The target is a DUF7661 family protein from Pseudomonadota.

Target sequence: MKFDIYGRFKVEVRRENDSWIVYRSELGKRSRLYDIVVPPDLMEGEIATYLDDIFHEYARYGESVEVLGD

Starting nanobody, numbered sequentially like the target: QVQLVESGGGLVQTGDSLRLSCAASGRTESINAMGWFRQAPGKERELVAAILVRSGITYYADFAKGRFTISRDNAKNMLYLRMSSLKPEDTAVYYCAAAVSPMRNWRIESYDYWGQGTQVTVSS

Predicted structure:
């Protein structure tokens, strides 16, 4: 699943080996973000809420974490 | 700036339940996450469970899943740990901890404030 963080950067969260792995996503490239640990039991539908929580200090008024299609 | 006080520890028997409480005071509006850690004699302090203040999203150590429940009363700045099906290996000092930075991982180094601990002893 891919997410737009407040319109500033993108992350991709993938299910790998019973864990959620987070990547910084740029056009054509990904790098793993080792300092972000998503709870392994978190439901897929809750990931945007989690990302909004841990990045919230960067949010400006009216900005949100958006799930990106496809 | 943040003070944490644990309570509710004691001596119990295998199979019992126990609820720990942690009262937070001071600049509690700055807290982003809270957690329970434990340390048995001769062992390293380890995470039991944690909760994000804004979202309520929780994280549990494997040994705690299905037996322990972390919860928080935001209005009272109280953190709780309900422990059930207690075993002798759960014997430890239990610590309340709080983080004022965003909780991007659940490691012990991310927590800024600590309580004095409360002893839990589980007899066979």
């Amino acid at each position: 699943m891919k997410f737009d963080i407040y319109g500033r950067f993108k992350v991709e969260v993938r299910r790998e080996n019973d864990s959620w792995i987070v990547y910084r996503s740029e056009l054509g490239k990904r790098s793993r973000l080792y300092d972000i640990v998503v709870p392994p039991d978190l439901m897929e539908g809750e990931i945007a809420t989690y990302l909004d929580d841990i990045f919230h200090e960067y949010a400006r008024y009216g900005e949100s974490v958006e799930v990106l299609g496809d | 700036q943040v003070q944490l006080v644990e309570s509710g520890g004691g001596l119990v028997q295998t199979g019992d339940s126990l609820r720990l409480s942690c009262a937070a005071s001071g600049r509690t509006e700055s807290i982003n996450a809270m957690g329970w850690f434990r340390q048995a004699p001769g062992k390293e302090r380890e995470l039991v469970a944690a909760i994000l203040v804004r979202s309520g999203i929780t994280y549990y150590a494997d040994f705690a899943k299905g037996r322990f429940t972390i919860s928080r009363d935001n209005a009272k700045n109280m953190l709780y740990l309900r422990m059930s099906s207690l075993k002798p290996e759960d014997t430890a000092v239990y610590y309340c901890a709080a983080a004022v930075s965003p909780m991007r991982n659940w490691r012990i180094e991310s927590y800024d404030y600590w309580g004095q601990g409360t002893q839990v002893t589980v007899s066979s």

All structures and binding effects described here were computed, not measured in a laboratory.

The first candidate made three swaps in the binder's CDR3: M103->L, N105->W and W106->Y. M103 had only grazed target Y50 and I54. N105 and W106 had hydrogen-bonded to the target backbone at D35 and V37 respectively, and both lay against V37, with W106 also reaching P39 and Y50. With these swaps, the binder was predicted to bind better, and it became the running best.

L103 settled against target I54 and F55. W105 covered target P39 and hydrogen-bonded to Y50 while resting on it, and Y106 took over the D35 backbone bond and V37 contact. Positions 105 and 106 had roughly traded jobs, and fuller hydrophobic coverage probably outweighed contacts lost with target P40, T49 and E57.

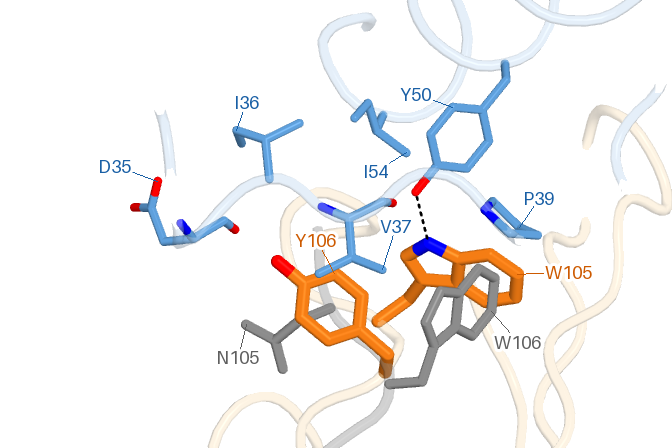
W106->Y and N105->W near target D35, V37, P39 and Y50, with old side chains gray, new ones orange and target residues blue. The close-ups each come from a single predicted structure, whose polar contacts are dashed; the description keeps to bonds found in a majority of the models.

Next came S30->D in CDR1 and S101->H in CDR3. S30 had no steady contact, and S101 just brushed target E57. The variant bound better in the model and replaced the running best. H101 leaned on target E57 and hydrogen-bonded to it, while binder L52 and P102 picked up target I54 and E57 respectively. Histidine's longer reach toward the carboxylate was the likelier cause, though D30, still without a partner, was not tested separately.

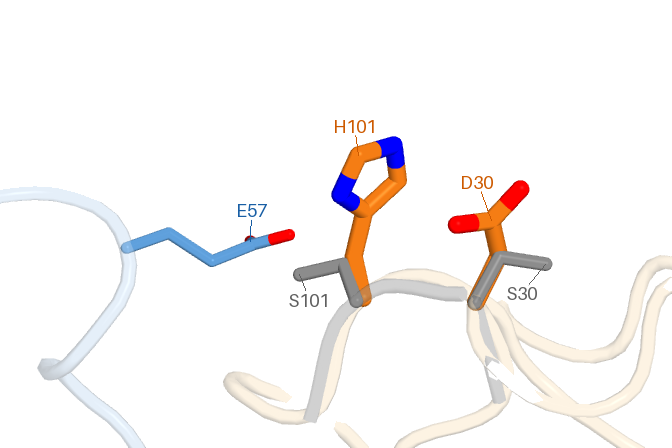
S101->H and S30->D, shown with target E57.

The third candidate combined N32->H in CDR1 with L52->H and S55->H in CDR2. N32 had hydrogen-bonded to target H56, L52 had rested on Y50, D53 and I54, and S55 had gripped D53 through backbone and side-chain hydrogen bonds. Predicted binding deteriorated sharply, and the swaps were dropped. No reliable complex emerged, but the rings may have crowded a close fit against the target helix.

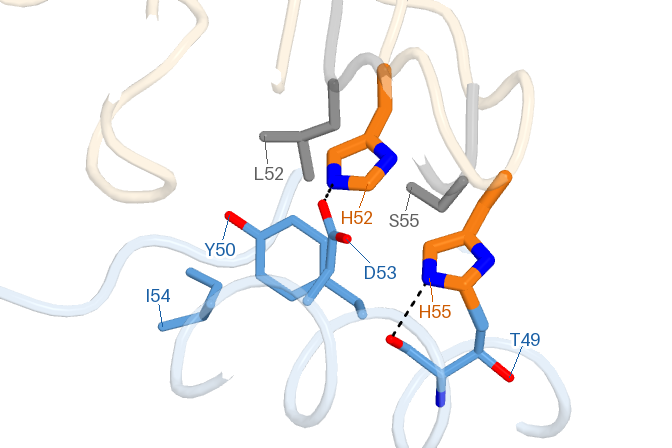
S55->H and L52->H beside target Y50, D53 and I54.

L52->F and W105->H then altered the binder's leucine on target Y50, D53 and I54 and its tryptophan on P39 and Y50. With both made, the binder was expected to bind far worse. F52 kept the leucine's partners, but H105 lost target P39 and the hydrogen bond to Y50. The smaller ring probably covered too little of this patch, although F52 may have contributed.

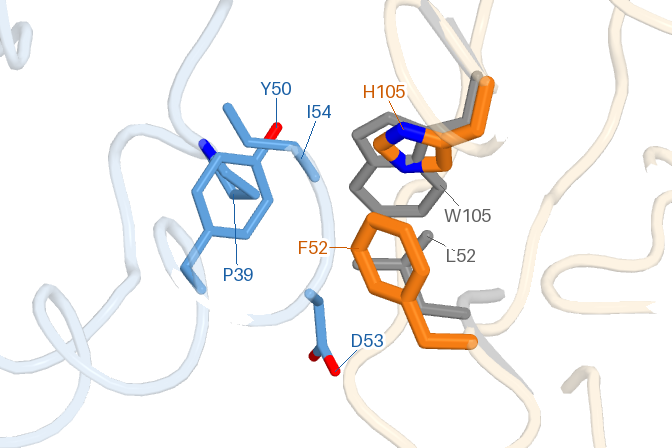
L52->F and W105->H with target P39, Y50, D53 and I54.

Another candidate carried V53->P and Y59->L in CDR2 and R107->K in CDR3. Binder V53 had no stable contact, Y59 lay on target V37 and P39, and R107 formed a salt bridge with D35. This variant was computed to bind better and became the running best.

L59 touched only target P39, K107 scarcely reached D35, and P53 found no partner. Binder I57 regained target T49 and Y106 pressed against D35, while L52 lost I54 and P102 lost H56. These shifts did not clearly explain the gain, though proline may have stiffened CDR2 in a useful shape.

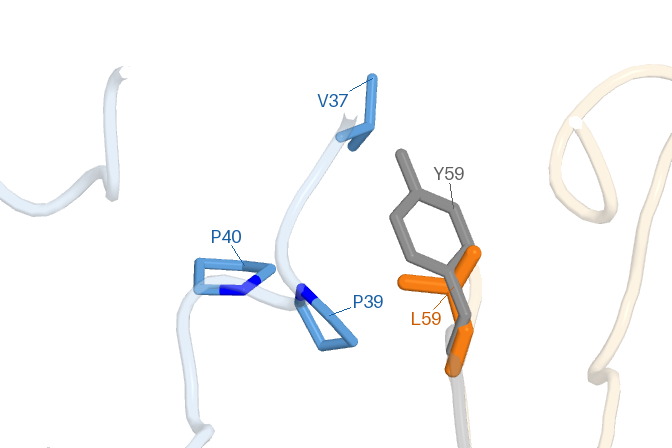
Y59->L beside target V37, P39 and P40.

R54->Y, V100->I and Y106->F followed. Binder R54 had lain along target D53 and H56, V100 had grazed E57, and Y106 had contacted D35 and V37, bonding to the D35 backbone. Modelled binding deteriorated greatly, with no trustworthy pose. Removing a positive charge beside an aspartate and a hydroxyl beside the target backbone were both plausible costs.

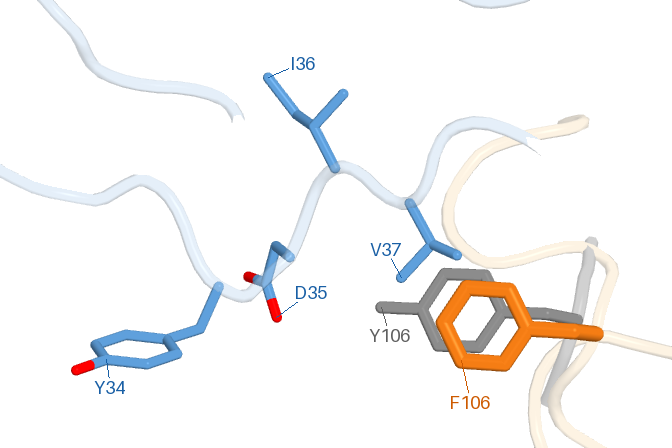
Y106->F, overlaid on the earlier design's pose, near target D35 and V37.

The swaps L59->Y, L103->M and Y106->W restored starting residues where the binder met target P39, the I54 and F55 pair, and D35 and V37, respectively. Once they were made, the binder was predicted to bind much worse. Y59 regained target V37 and W106 added I36, but the D35 backbone bond vanished and M103 lost I54. Touching more residues was no guarantee of a better fit, and branched leucine probably suited its patch better than flexible methionine.

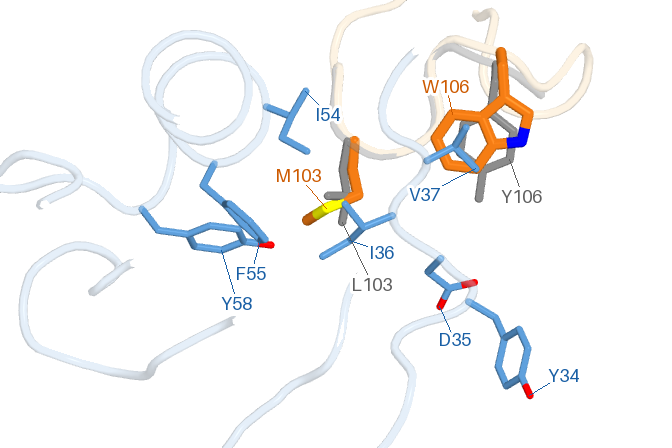
Y106->W and L103->M with target D35, I36, V37, I54 and F55.

The eighth candidate joined L52->V, R54->K and Y106->F. In the binder, L52 had touched target Y50 and D53, R54 had touched D53 and H56, and Y106 had held D35 and V37. The variant bound far worse in the prediction and could not be placed with confidence. The swaps were conservative, but each trimmed a contacting side chain, and the losses may have added up.

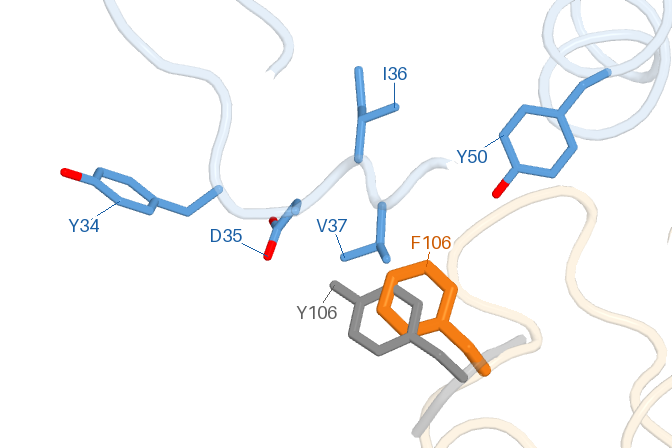
Y106->F, superimposed on the earlier design's pose, by target D35, I36 and V37.

L52->F, S55->A and L103->V changed the binder's contact with target Y50 and D53, its hydrogen bonding to D53, and its cover of I54 and F55. Computed binding deteriorated steeply, leaving no dependable structure to inspect. Alanine lacks serine's hydroxyl and valine is shorter than leucine, so both polar and hydrophobic contacts may have suffered.

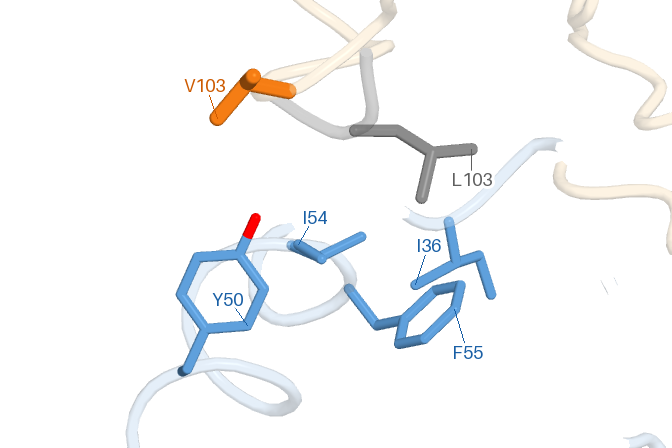
L103->V near target I36, I54 and F55.

V100->A, R104->L and Y106->S came next, all in CDR3. V100 had skimmed target E57, R104 had a salt bridge with D35, and Y106 had bonded to the D35 backbone and touched V37. With these in place, the binder was expected to bind about equally well, and the running best stayed.

L104 still touched target D35 and S106 still touched V37, but the salt bridge and backbone bond were gone. Binder L103 gained target I36 and P102 gained H56, perhaps compensating. Neither polar link to D35 therefore seemed indispensable.

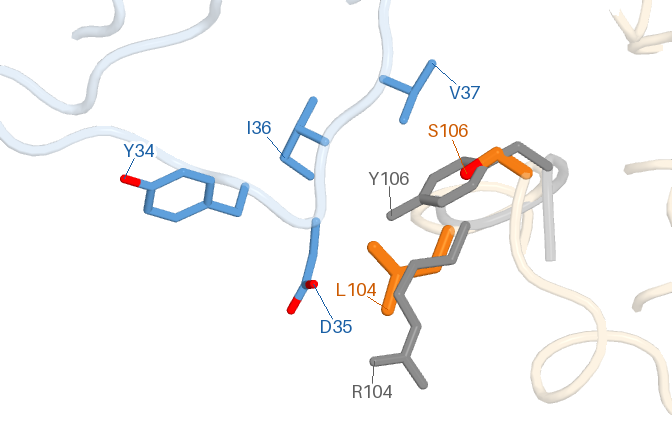
Y106->S and R104->L with target D35, I36 and V37.

The following candidate used N32->G, P102->L and L103->V. N32 had hydrogen-bonded to target H56, P102 had sat on I54 and E57, and L103 had covered I54 and F55. The variant was modelled as binding far worse. G32 lost steady contact, L102 kept only target I54, and V103 only F55, while binder W105 slipped off P39. New hydrogen bonds from binder R54 to target D53 and H56 apparently could not offset the looser CDR3 fit and the loss at 32.

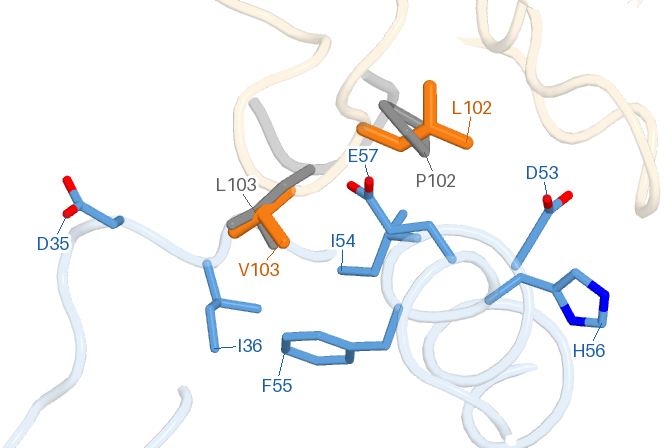
L103->V and P102->L with target I54, F55, H56 and E57.

I57->P, V100->D and P102->N were then combined. Binder I57 had nestled against target L42, T49 and Y50, V100 had lightly touched E57, and P102 had met I54 and E57. Predicted binding deteriorated severely, and no credible pose was found. Proline could have distorted CDR2, aspartate could have repelled target E57, and asparagine could have loosened CDR3.

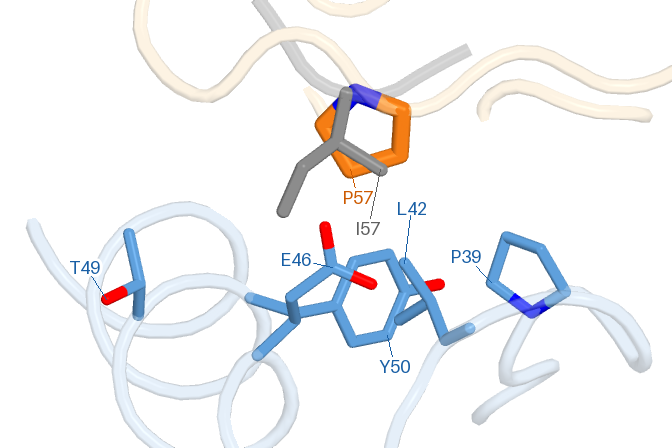
I57->P beside target L42, T49 and Y50.

L59->Y and R104->S replaced the binder's leucine on target P39 and the arginine paired with D35. With this pair, the binder was computed to bind worse. Y59 added target V37, but S104 hardly reached D35 and binder Y106 no longer pressed on it. Since L104 had been tolerated in other company, lost bulk at 104 or the returning tyrosine seemed likelier causes than lost charge alone.

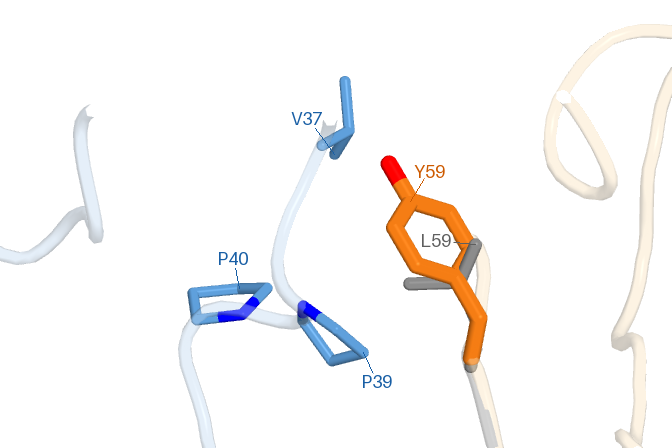
L59->Y with target V37, P39 and P40.

R54->H and W105->E altered the binder residues lying on target D53 and H56 and on P39 and Y50, respectively. The variant was predicted to bind far worse, and its placement was unreliable. Glutamate probably suited the proline and aromatic ring poorly, especially on an acidic target, though the shorter H54 may also have mattered.

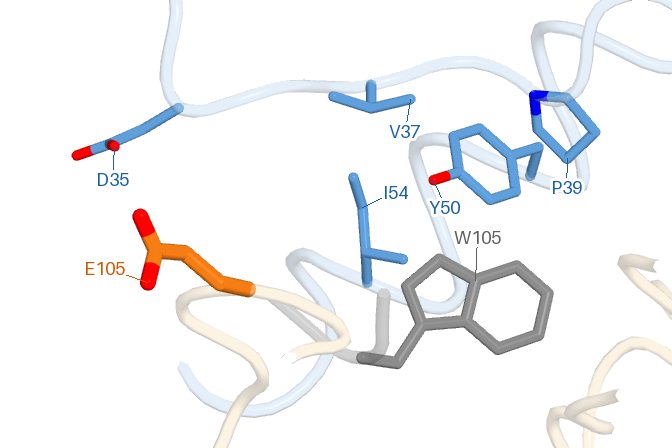
W105->E, laid over the earlier design's pose, near target P39 and Y50.

Another candidate brought together R54->K, V100->A and K107->E. Binder R54 had spanned target D53 and H56, while V100 and K107 had only brushed E57 and D35 respectively. Expected binding deteriorated. K54 kept target D53 but lost H56, A100 changed little, and E107 made no steady contact. Lysine's narrower tip and a new negative charge near target D35 could each have been responsible.

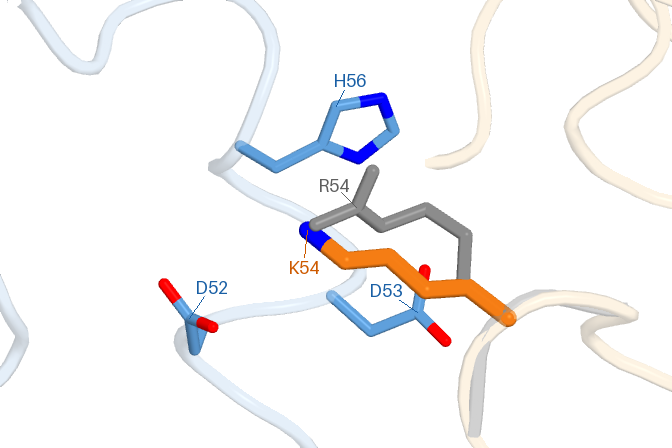
R54->K with target D52, D53 and H56.

L52->I, R54->S and P102->A changed binder residues along the target helix, at Y50 and D53, at D53 and H56, and at I54 and E57, respectively. With these swaps, the binder was predicted to bind much worse, and no convincing complex formed. Altered branching, a shortened side chain and a more flexible loop may together have spoiled the fit.

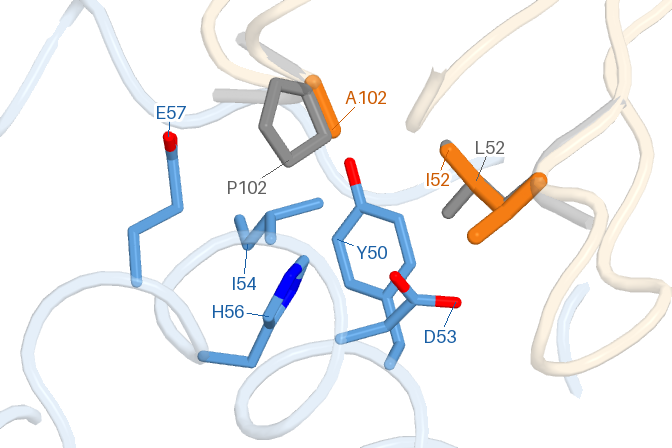
P102->A and L52->I, placed on the earlier design's pose, by target Y50, D53, I54 and E57.

The best design overall was the fifth candidate, carrying S30->D, V53->P, Y59->L, S101->H, M103->L, N105->W, W106->Y and R107->K. It was predicted to bind far better than the starting nanobody, with a confidently modelled interface.

Final sequence: QVQLVESGGGLVQTGDSLRLSCAASGRTEDINAMGWFRQAPGKERELVAAILPRSGITLYADFAKGRFTISRDNAKNMLYLRMSSLKPEDTAVYYCAAAVHPLRWYKIESYDYWGQGTQVTVSS

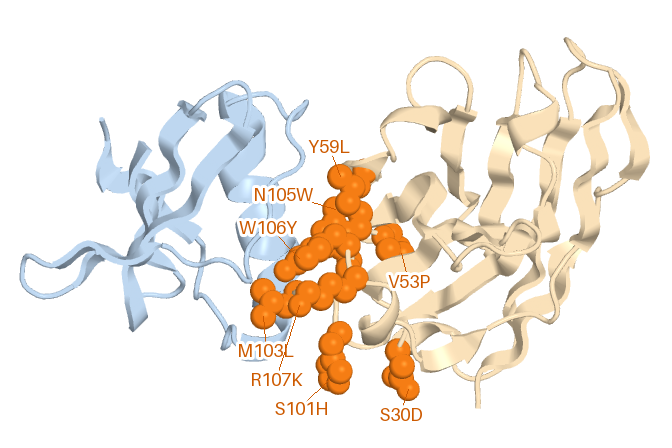
The whole final complex, with the target pale blue, the binder pale orange and the changed side chains as orange spheres.

For this target, the predictions favored hydrophobic cover of a helix and its neighboring loop: a large aromatic at binder 105 over target P39 and Y50, leucine at 103 on I54 and F55, and L52, I57, L59 and P102 around them. Polar partners completed the interface, with binder S55 and R54 at target D53, N32 at H56, H101 at E57, and the never-varied framework K65 at D41. Binder R104 and Y106 served target D35 but appeared more replaceable.

The predictions disfavored shrinking 103 or 105, adding acidic residues near the target's carboxylates, and disturbing binder 52, 54, 55 or 102. Because swaps were always made in groups, these preferences were inferred from combinations, and none was established for a single residue.